Designing a nanobody against a DUF2604 domain-containing protein

The target is a DUF2604 domain-containing protein from Alphaproteobacteria.

Target sequence: MSDKSNHKKGDDHGDGGDKKVDLTLVVSSTEVTVKAKLEDTLLEVAEIALKKSENLGRPVADWVLRKEDGEELDLSRTVASYGFNDGDLLSLALKAGVAG

Starting nanobody, numbered sequentially along the chain: EVQLVESGGGLVQAGDSLRLSCTASGRTSSIYAMAWFRQAPGKEREFVSVIFLSFGITDYADSVRGRFSISADSAKNTVYLQMNSLKPEDTAVYYCAVRLRPVLGSVGQGLGFYHWGQGTQVTVSS

Modelled complex:
């Protein structure tokens, strides 16, 4: 009777990867939404955002991902490691000097 | 709830300048982008310019790039559109619009702007 409810007691089901977050990115001046899994890296998020905004001419390493407060995000980290909330906005812009 | 009040429209001659203002009131802390659109008689409403407030990113429609400039005074919840070298083709009702921070299920609808002002008429005579 209680067997089905046991799955709810663990925060980690071992199935990990089904939970997603909608991230809104302003890529230069183009707004895109990326539906990301918590285990995705921010590199994967940035690559999707660049594709969706048709910014395909430069490698992702030339771009900087930032929070609204200016914090530069590490692309090698996972979405989960930053603990994003609904409504969080990110910018993705070319590094200074690269555009020059 | 956000309320938008535009001002600065009028009748001018080709080559003149005008400065439009839009002040937001109410729940303004959720605004992340302020924009201008315009609609000429018999035409669809078209994008003119946007500013993403916290990022400071701006953009313009090609038809106005180099002639129009958008800026904001975040302390006053006010966005400005400086319109230089006006042409008769710029004749339209100009609408201020704002985007509020997305909540789950509300992102990415239509033009990407959820709240509109009443508009201010700009008429450019030849």
């Amino acid at each position: 009777m209680s067997d089905k409810s046991n799955h709810k007691k663990g925060d980690d089901h071992g199935d990990g990867g089904d939970k997603k977050v909608d991230l809104t990115l302003v890529v230069s001046s183009t707004e895109v939404t990326v539906k990301a899994k918590l285990e995705d890296t921010l590199l994967e998020v940035a690559e999707i955002a660049l594709k969706k905004s048709e910014n395909l001419g430069r490698p992702v390493a030339d771009w900087v991902l930032r929070k609204e407060d200016g914090e530069e995000l590490d692309l090698s980290r996972t979405v989960a490691s930053y603990g994003f909330n609904d409504g969080d906005l990110l910018s993705l812009a070319l590094k200074a000097g690269v555009a020059g | 709830e956000v309320q938008l009040v535009e001002s600065g429209g009028g009748l001018v001659q080709a080559g003149d300048s005008l400065r439009l203002s839009c002040t937001a009131s109410g729940r303004t802390s959720s605004i992340y982008a302020m924009a201008w659109f315009r609609q000429a008689p018999g035409k669809e409403r078209e994008f003119v310019s946007v500013i993403f407030l916290s990022f400071g990113i701006t953009d313009y429609a090609d038809s106005v790039r180099g002639r129009f400039s958008i800026s904001a005074d975040s302390a006053k919840n006010t966005v400005y559109l400086q319109m230089n070298s006006l042409k008769p083709e710029d004749t339209a009702v100009y609408y201020c619009a704002v985007r509020l921070r997305p909540v789950l299920g509300s992102v990415g609808q239509g033009l990407g702007f959820y709240h509109w002002g009443q508009g201010t008429q700009v008429t450019v005579s030849s």

All structures and binding effects described here are computed predictions, and none has been tested by experiment.

1. What happens when the nanobody's CDR2 loop takes the mutation F to N at position 55? The modelled interface deteriorates sharply. F55 rests against the target's V26, E68, L89, L90 and S91, whereas the N55 variant cannot be placed reliably on the target. A small polar amide is probably a poor substitute for a broad ring on this largely nonpolar patch. The starting design remains the running best.

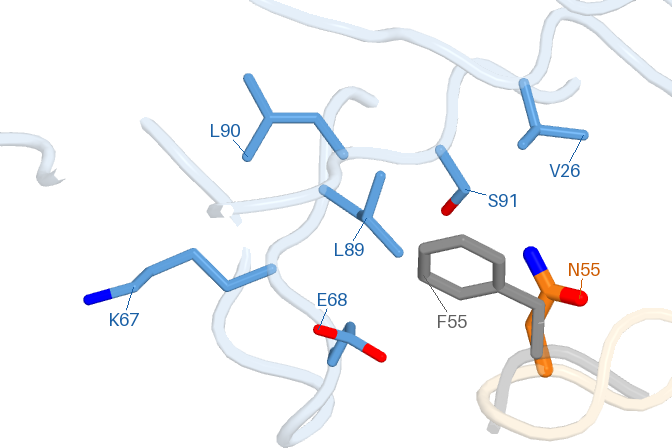
F to N at position 55 near target V26, L89 and S91, overlaid on the earlier pose, with the old side chain gray, the new one orange and target residues blue. These views use one predicted model apiece and draw its polar contacts as dashes; only those that persist from model to model count as bonds in the text.

2. How does L to I at position 104, in CDR3, compare? The mutation is computed to be about neutral. L104 lies against the target's D86, and I104 makes no lasting contact. A hydrocarbon side chain has little to offer an acidic one, which may be why the loss hardly registers. L104 stays.

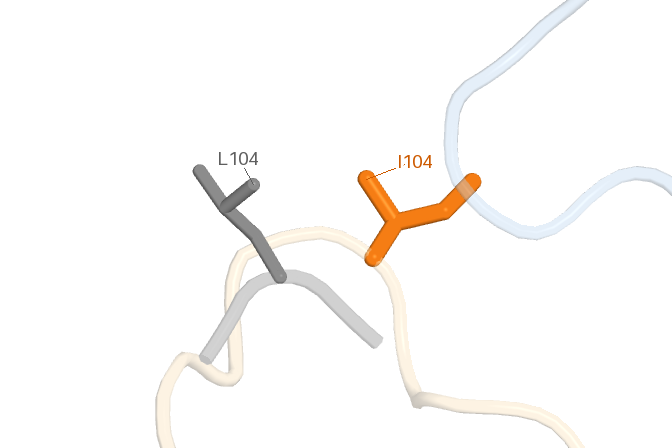
L to I at position 104, overlaid on the new pose, with no target residue near enough to draw.

3. What about I to H at position 57, in CDR2, together with R to H at position 101, in CDR3? This variant is expected to be a much weaker binder. I57 touches the target's S29 and R101 forms a salt bridge with its E68, but with both histidines no dependable pose emerges. Histidine is mostly uncharged at neutral pH and would replace that bridge poorly, though either mutation could be responsible. Neither is kept.

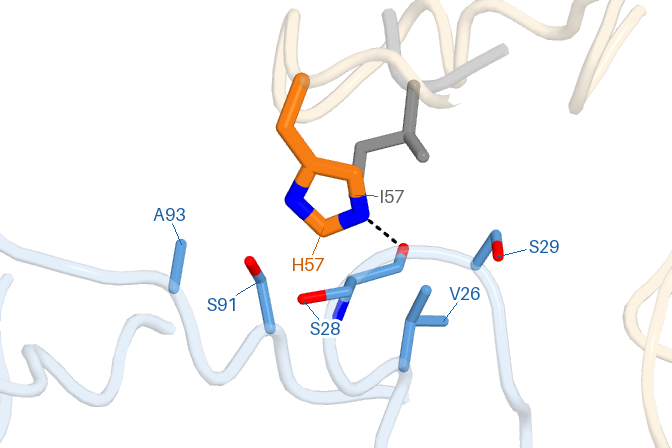
I to H at position 57, with target V26, S28 and S29.

4. How does the design respond to F to T at position 55? The mutation is computed to be strongly unfavorable. The ring's contacts around the target's V26 and L89 give way to an uncertain placement of the whole nanobody. Threonine has a methyl group but is probably too short to cover this patch, so F55 remains.

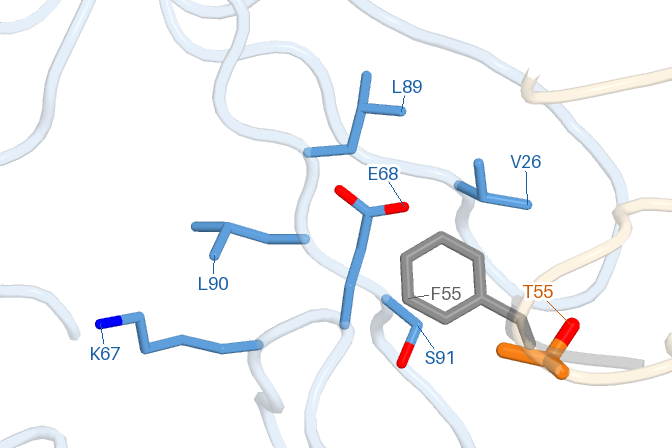
F to T at position 55, overlaid on the earlier pose beside target V26, L89 and S91.

5. And F to Y at position 55? The modelled interface deteriorates severely, with no trustworthy pose. Tyrosine keeps the ring and adds only a hydroxyl, so aromatic character alone is not enough. The space between the target's V26, E68 and L89 to S91 may leave that hydroxyl without room or a partner. The running best is unchanged.

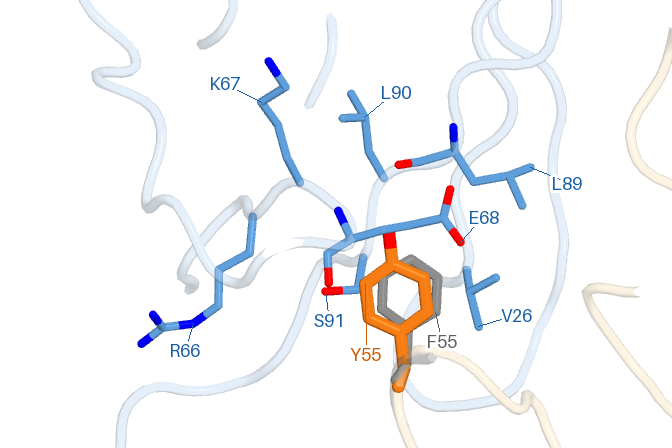
F to Y at position 55, overlaid on the earlier pose beside target V26, R66 and E68.

6. What follows from D to P at position 59, at the end of CDR2, with R to K at position 101? The pair is expected to make a weaker binder. D59 hydrogen-bonds to the target's S29 and R101 pairs with its E68, while the variant has no well-defined pose. Proline cannot make aspartate's side-chain bond, and lysine keeps the charge with less reach. Their effects cannot be separated, and both are dropped.

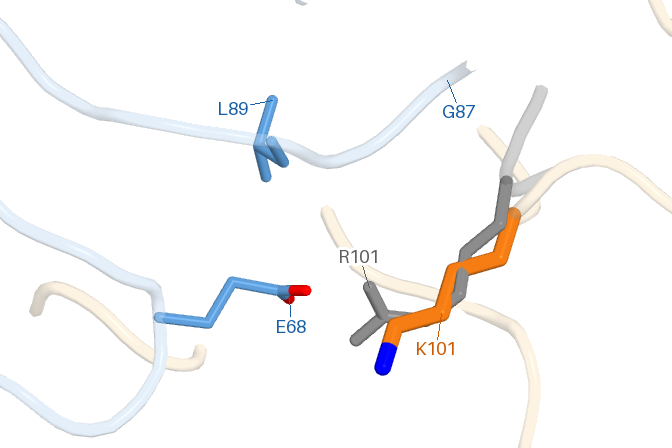
R to K at position 101, with target E68, G87 and L89.

7. Suppose CDR2 takes F to R at position 52 and S to T at position 54? The combination is computed to be highly unfavorable. F52 sits against the target's V26 and S29, and S54 hydrogen-bonds to its E68. After the mutations, the nanobody's placement is unreliable. A charge beside V26 or an extra methyl beside E68 could each be the cause, and neither mutation is retained.

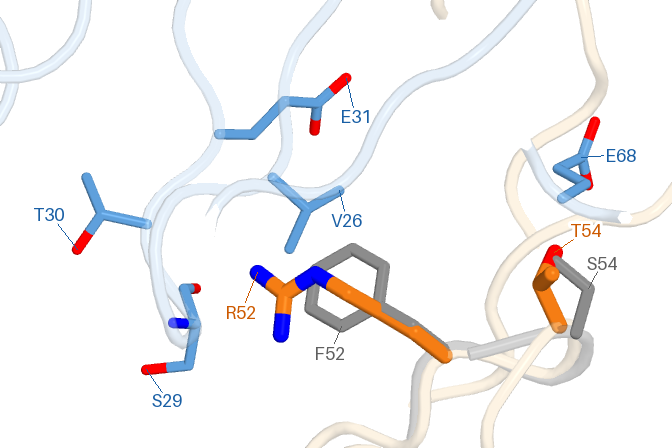
F to R at position 52 and S to T at position 54, overlaid on the earlier pose near target V26, S29 and E68.

8. What do Q to Y at position 109 and F to D at position 113, both in CDR3, do? The modelled interface improves. Neither position touches the target consistently before or after, so contacts do not explain the gain. A change in the loop's preferred shape is possible, but neither mutation can be credited alone. Both enter the new running best.

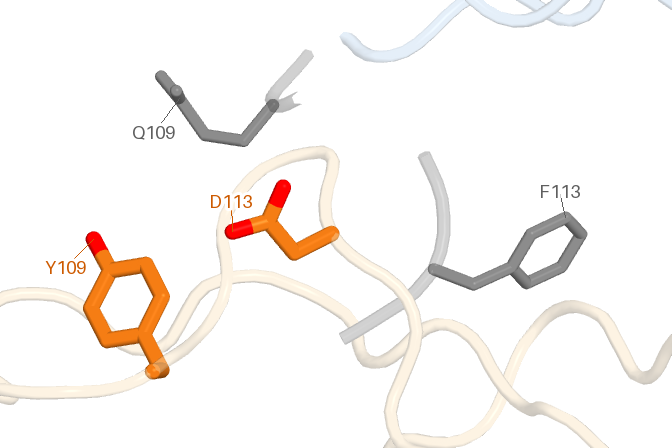
Q to Y at position 109 and F to D at position 113, overlaid on the new pose, with no target residue near enough to draw.

9. How does CDR3 fare with R to Y at both positions 99 and 101? The variant is expected to be a far weaker binder. R99 forms a salt bridge with the target's E31, as R101 does with its E68, and the tyrosine version finds no convincing pose. Leaving both glutamates without their positive partners is a plausible cause. The arginines stay.

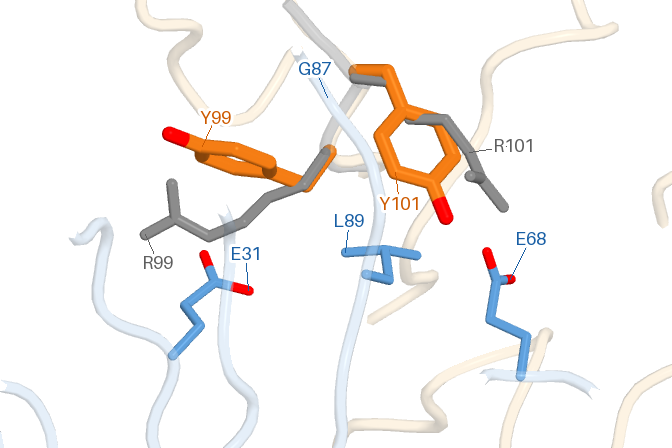
R to Y at positions 99 and 101, overlaid on the earlier pose near target E31 and E68.

10. What comes of F to R at position 52 with F to H at position 55? The modelled interface deteriorates greatly. In the running best, both rings lean on the target's V26, and F52 also touches its E31. The variant's position on the target is unresolved. Polar replacements probably cover V26 poorly, although this step cannot divide the blame. Both phenylalanines remain.

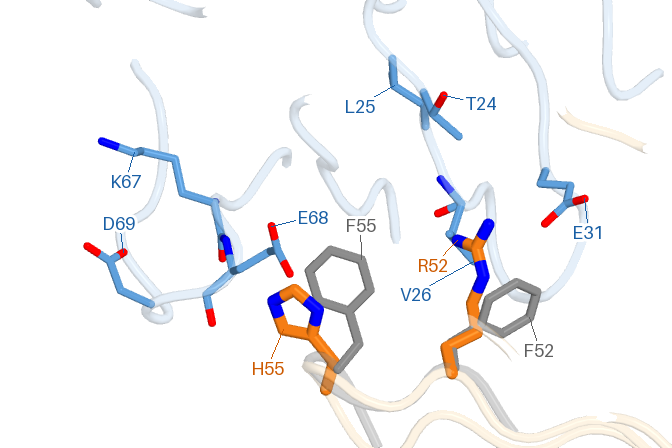
F to R at position 52 and F to H at position 55, overlaid on the earlier pose near target V26, E31 and E68.

11. What if F to I at position 55 accompanies R to I at position 101? Together they are computed to be very unfavorable, and no reliable complex is predicted. Isoleucine is nonpolar but lacks the flat face that F55 presents to the target's V26 and L89, and it cannot replace R101's salt bridge to the target's E68. Either loss might suffice, and the pair is discarded.

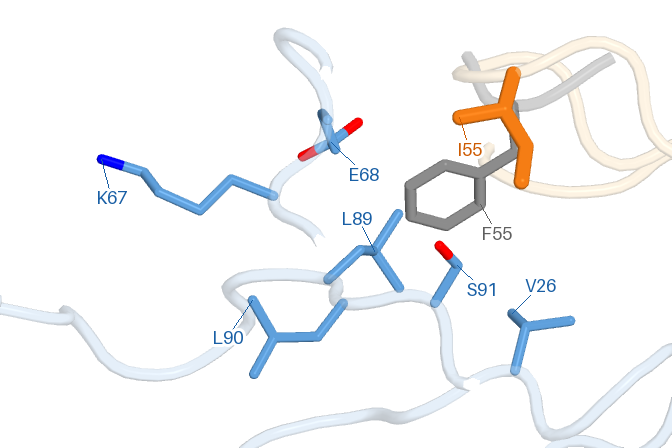
F to I at position 55, overlaid on the earlier pose beside target V26, L89 and S91.

12. Where does L to G at position 104 lead? The modelled interface is essentially no better or worse, although the pose shifts. L104 has no persistent target contact in the running best, and neither does G104. As in step 2, this side chain seems to contribute little. The running best keeps leucine.

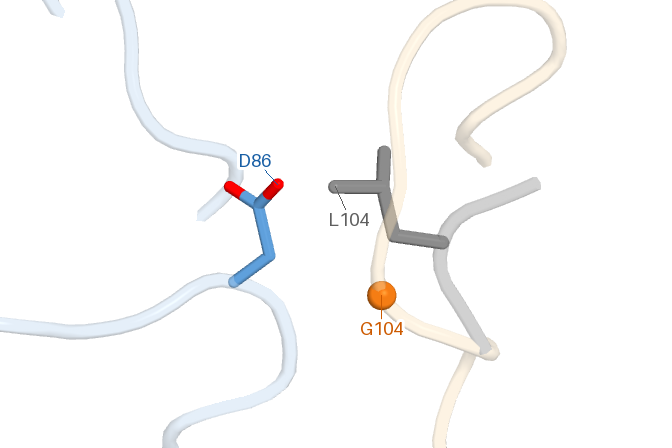
L to G at position 104, with target D86.

13. What is the effect of I to V at position 57? The variant is expected to be a weaker binder. In the running best, I57 reaches the target's V26 and S29, whereas V57 touches only S29. Valine is one carbon shorter, and the lost nonpolar contact with V26 probably accounts for the decline. I57 is retained.

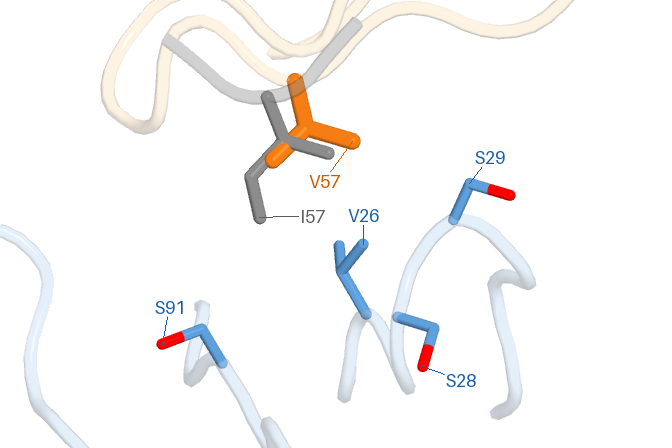
I to V at position 57, with target V26 and S29.

14. How does G to D at position 112, in CDR3, play out? The modelled interface improves greatly. Neither G112 nor D112 holds a contact with the target, but elsewhere in the loop V107 now meets the target's T33, and Y109 settles against its T24 and E31. Replacing flexible glycine may favor a loop shape that brings these residues into reach. This design becomes the running best.

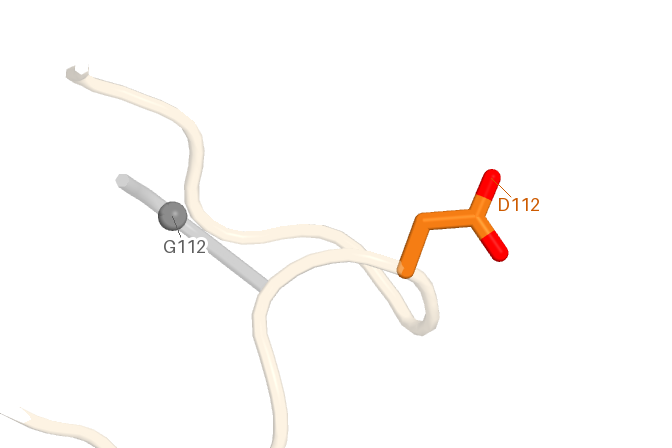
G to D at position 112, overlaid on the new pose, with no target residue near enough to draw.

15. What about R to G at position 101 with Y to F at position 109? The variant is expected to bind far more weakly, and its pose is uncertain. In the running best, R101 bridges to the target's E68 and touches its L89, while Y109 lies against the target's T24, E31 and V32 and hydrogen-bonds to T33. Losing the arginine side chain, the tyrosine hydroxyl or both could explain this. Neither mutation is carried forward.

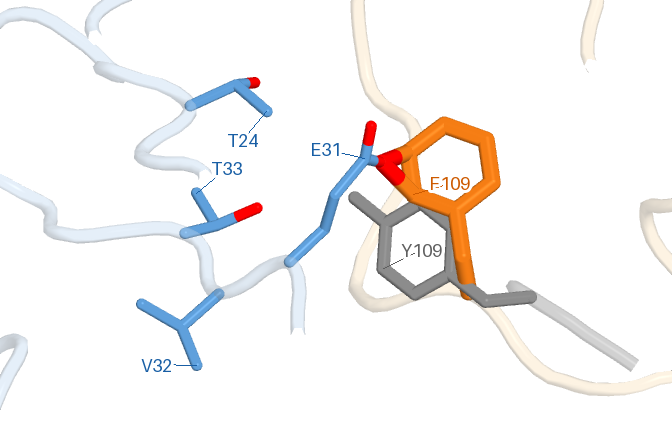
Y to F at position 109, with target T24, E31, V32 and T33.

16. How does F to V at position 55 perform? It is computed to be strongly unfavorable. F55 still spans the target's V26, E68 and L89 to S91, but the valine variant has no credible pose. Alongside the earlier mutations here, this suggests that the site needs phenylalanine's size and shape as well as its nonpolar character. F55 stays.

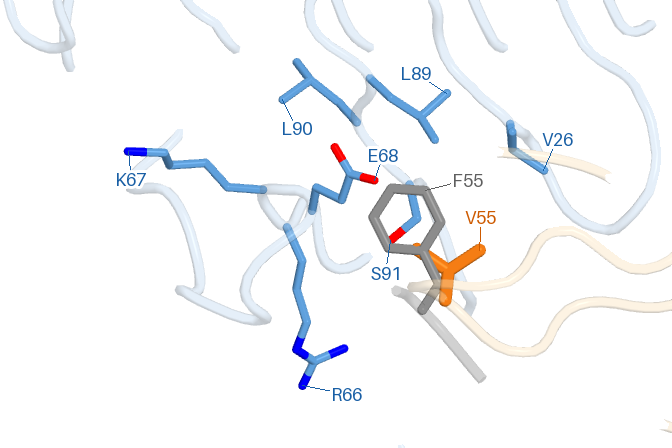
F to V at position 55, with target V26, L89 and S91.

17. What does R to K at position 99 bring? The modelled interface deteriorates markedly. K99 keeps the salt bridge to the target's E31, and R101 gains a hydrogen bond to the backbone of its G87. However, R101 loses the target's L89, V107 loses T33 and Y109 loses V32. Arginine's broader charged group may help position CDR3 in a way that charge alone cannot, so R99 remains.

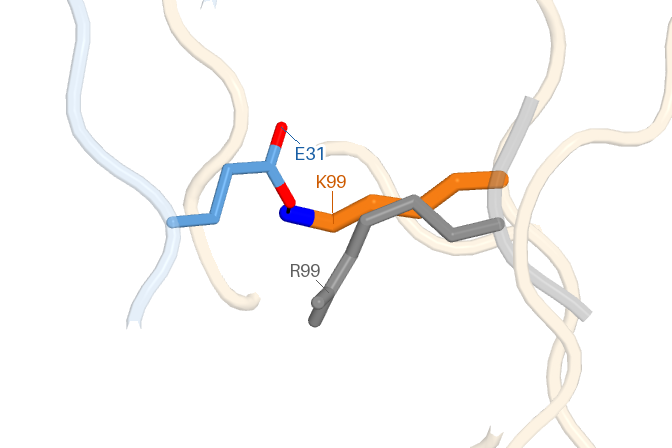
R to K at position 99, with target E31.

18. And D to S at position 59? A much weaker binder is expected. D59 hydrogen-bonds to the target's S29, which the shorter serine only grazes. The pose shifts, and the nanobody's V107 leaves the target's T33 while Y109 leaves T24 and E31. This suggests that a bond made by CDR2 helps hold the orientation on which CDR3's contacts depend. D59 is kept.

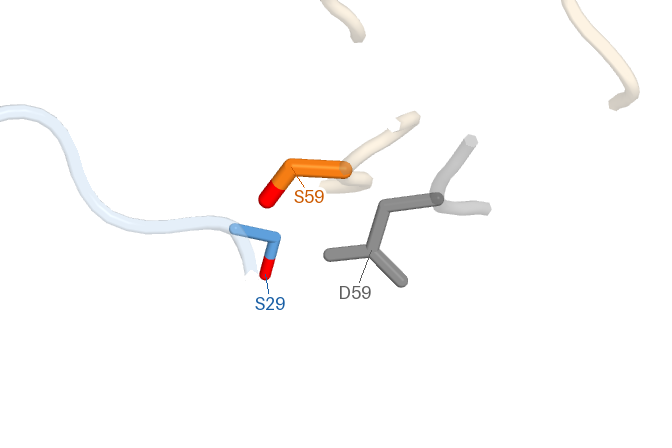
D to S at position 59, with target S29.

The best design overall comes from step 14 and carries Q to Y at position 109, G to D at position 112 and F to D at position 113. Its modelled pose is well defined, and it is expected to be a much stronger binder than the starting nanobody.

Final sequence: EVQLVESGGGLVQAGDSLRLSCTASGRTSSIYAMAWFRQAPGKEREFVSVIFLSFGITDYADSVRGRFSISADSAKNTVYLQMNSLKPEDTAVYYCAVRLRPVLGSVGYGLDDYHWGQGTQVTVSS

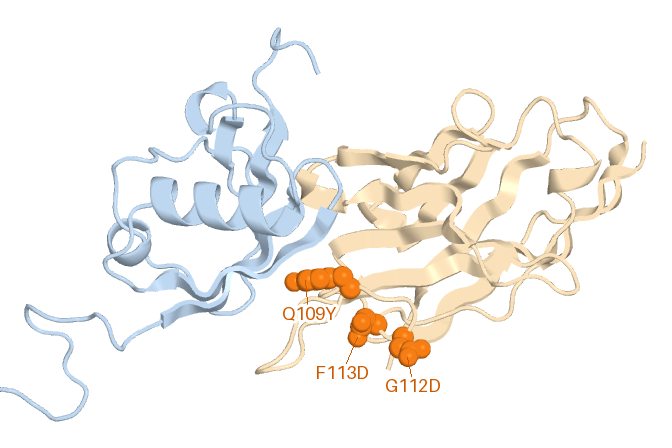
The whole final complex, with the target pale blue, the nanobody pale orange and side chains that differ from the start as orange spheres.

The predictions favor a binder that covers the target's V26 and L89 with nonpolar side chains and gives the nearby glutamates polar partners. In CDR2, that means phenylalanine at 55, supported by F52 and the full length of I57, with D59 hydrogen-bonding to the target's S29. The target's E31 is met by the nanobody's Y32 and R99, and its E68 by S54 and R101. The case for F52, S54 and R101 is less direct, since none is mutated alone, and Y32 is never varied.

In CDR3, the predictions favor aspartate at 112, which appears to act indirectly by letting V107 and Y109 reach the target around T24 and E31 to T33. Position 104 tolerates both replacements tried. The mutations to avoid are smaller or more polar residues at 55, even tyrosine, shorter side chains at 57 or 59, and lysine in place of arginine at 99.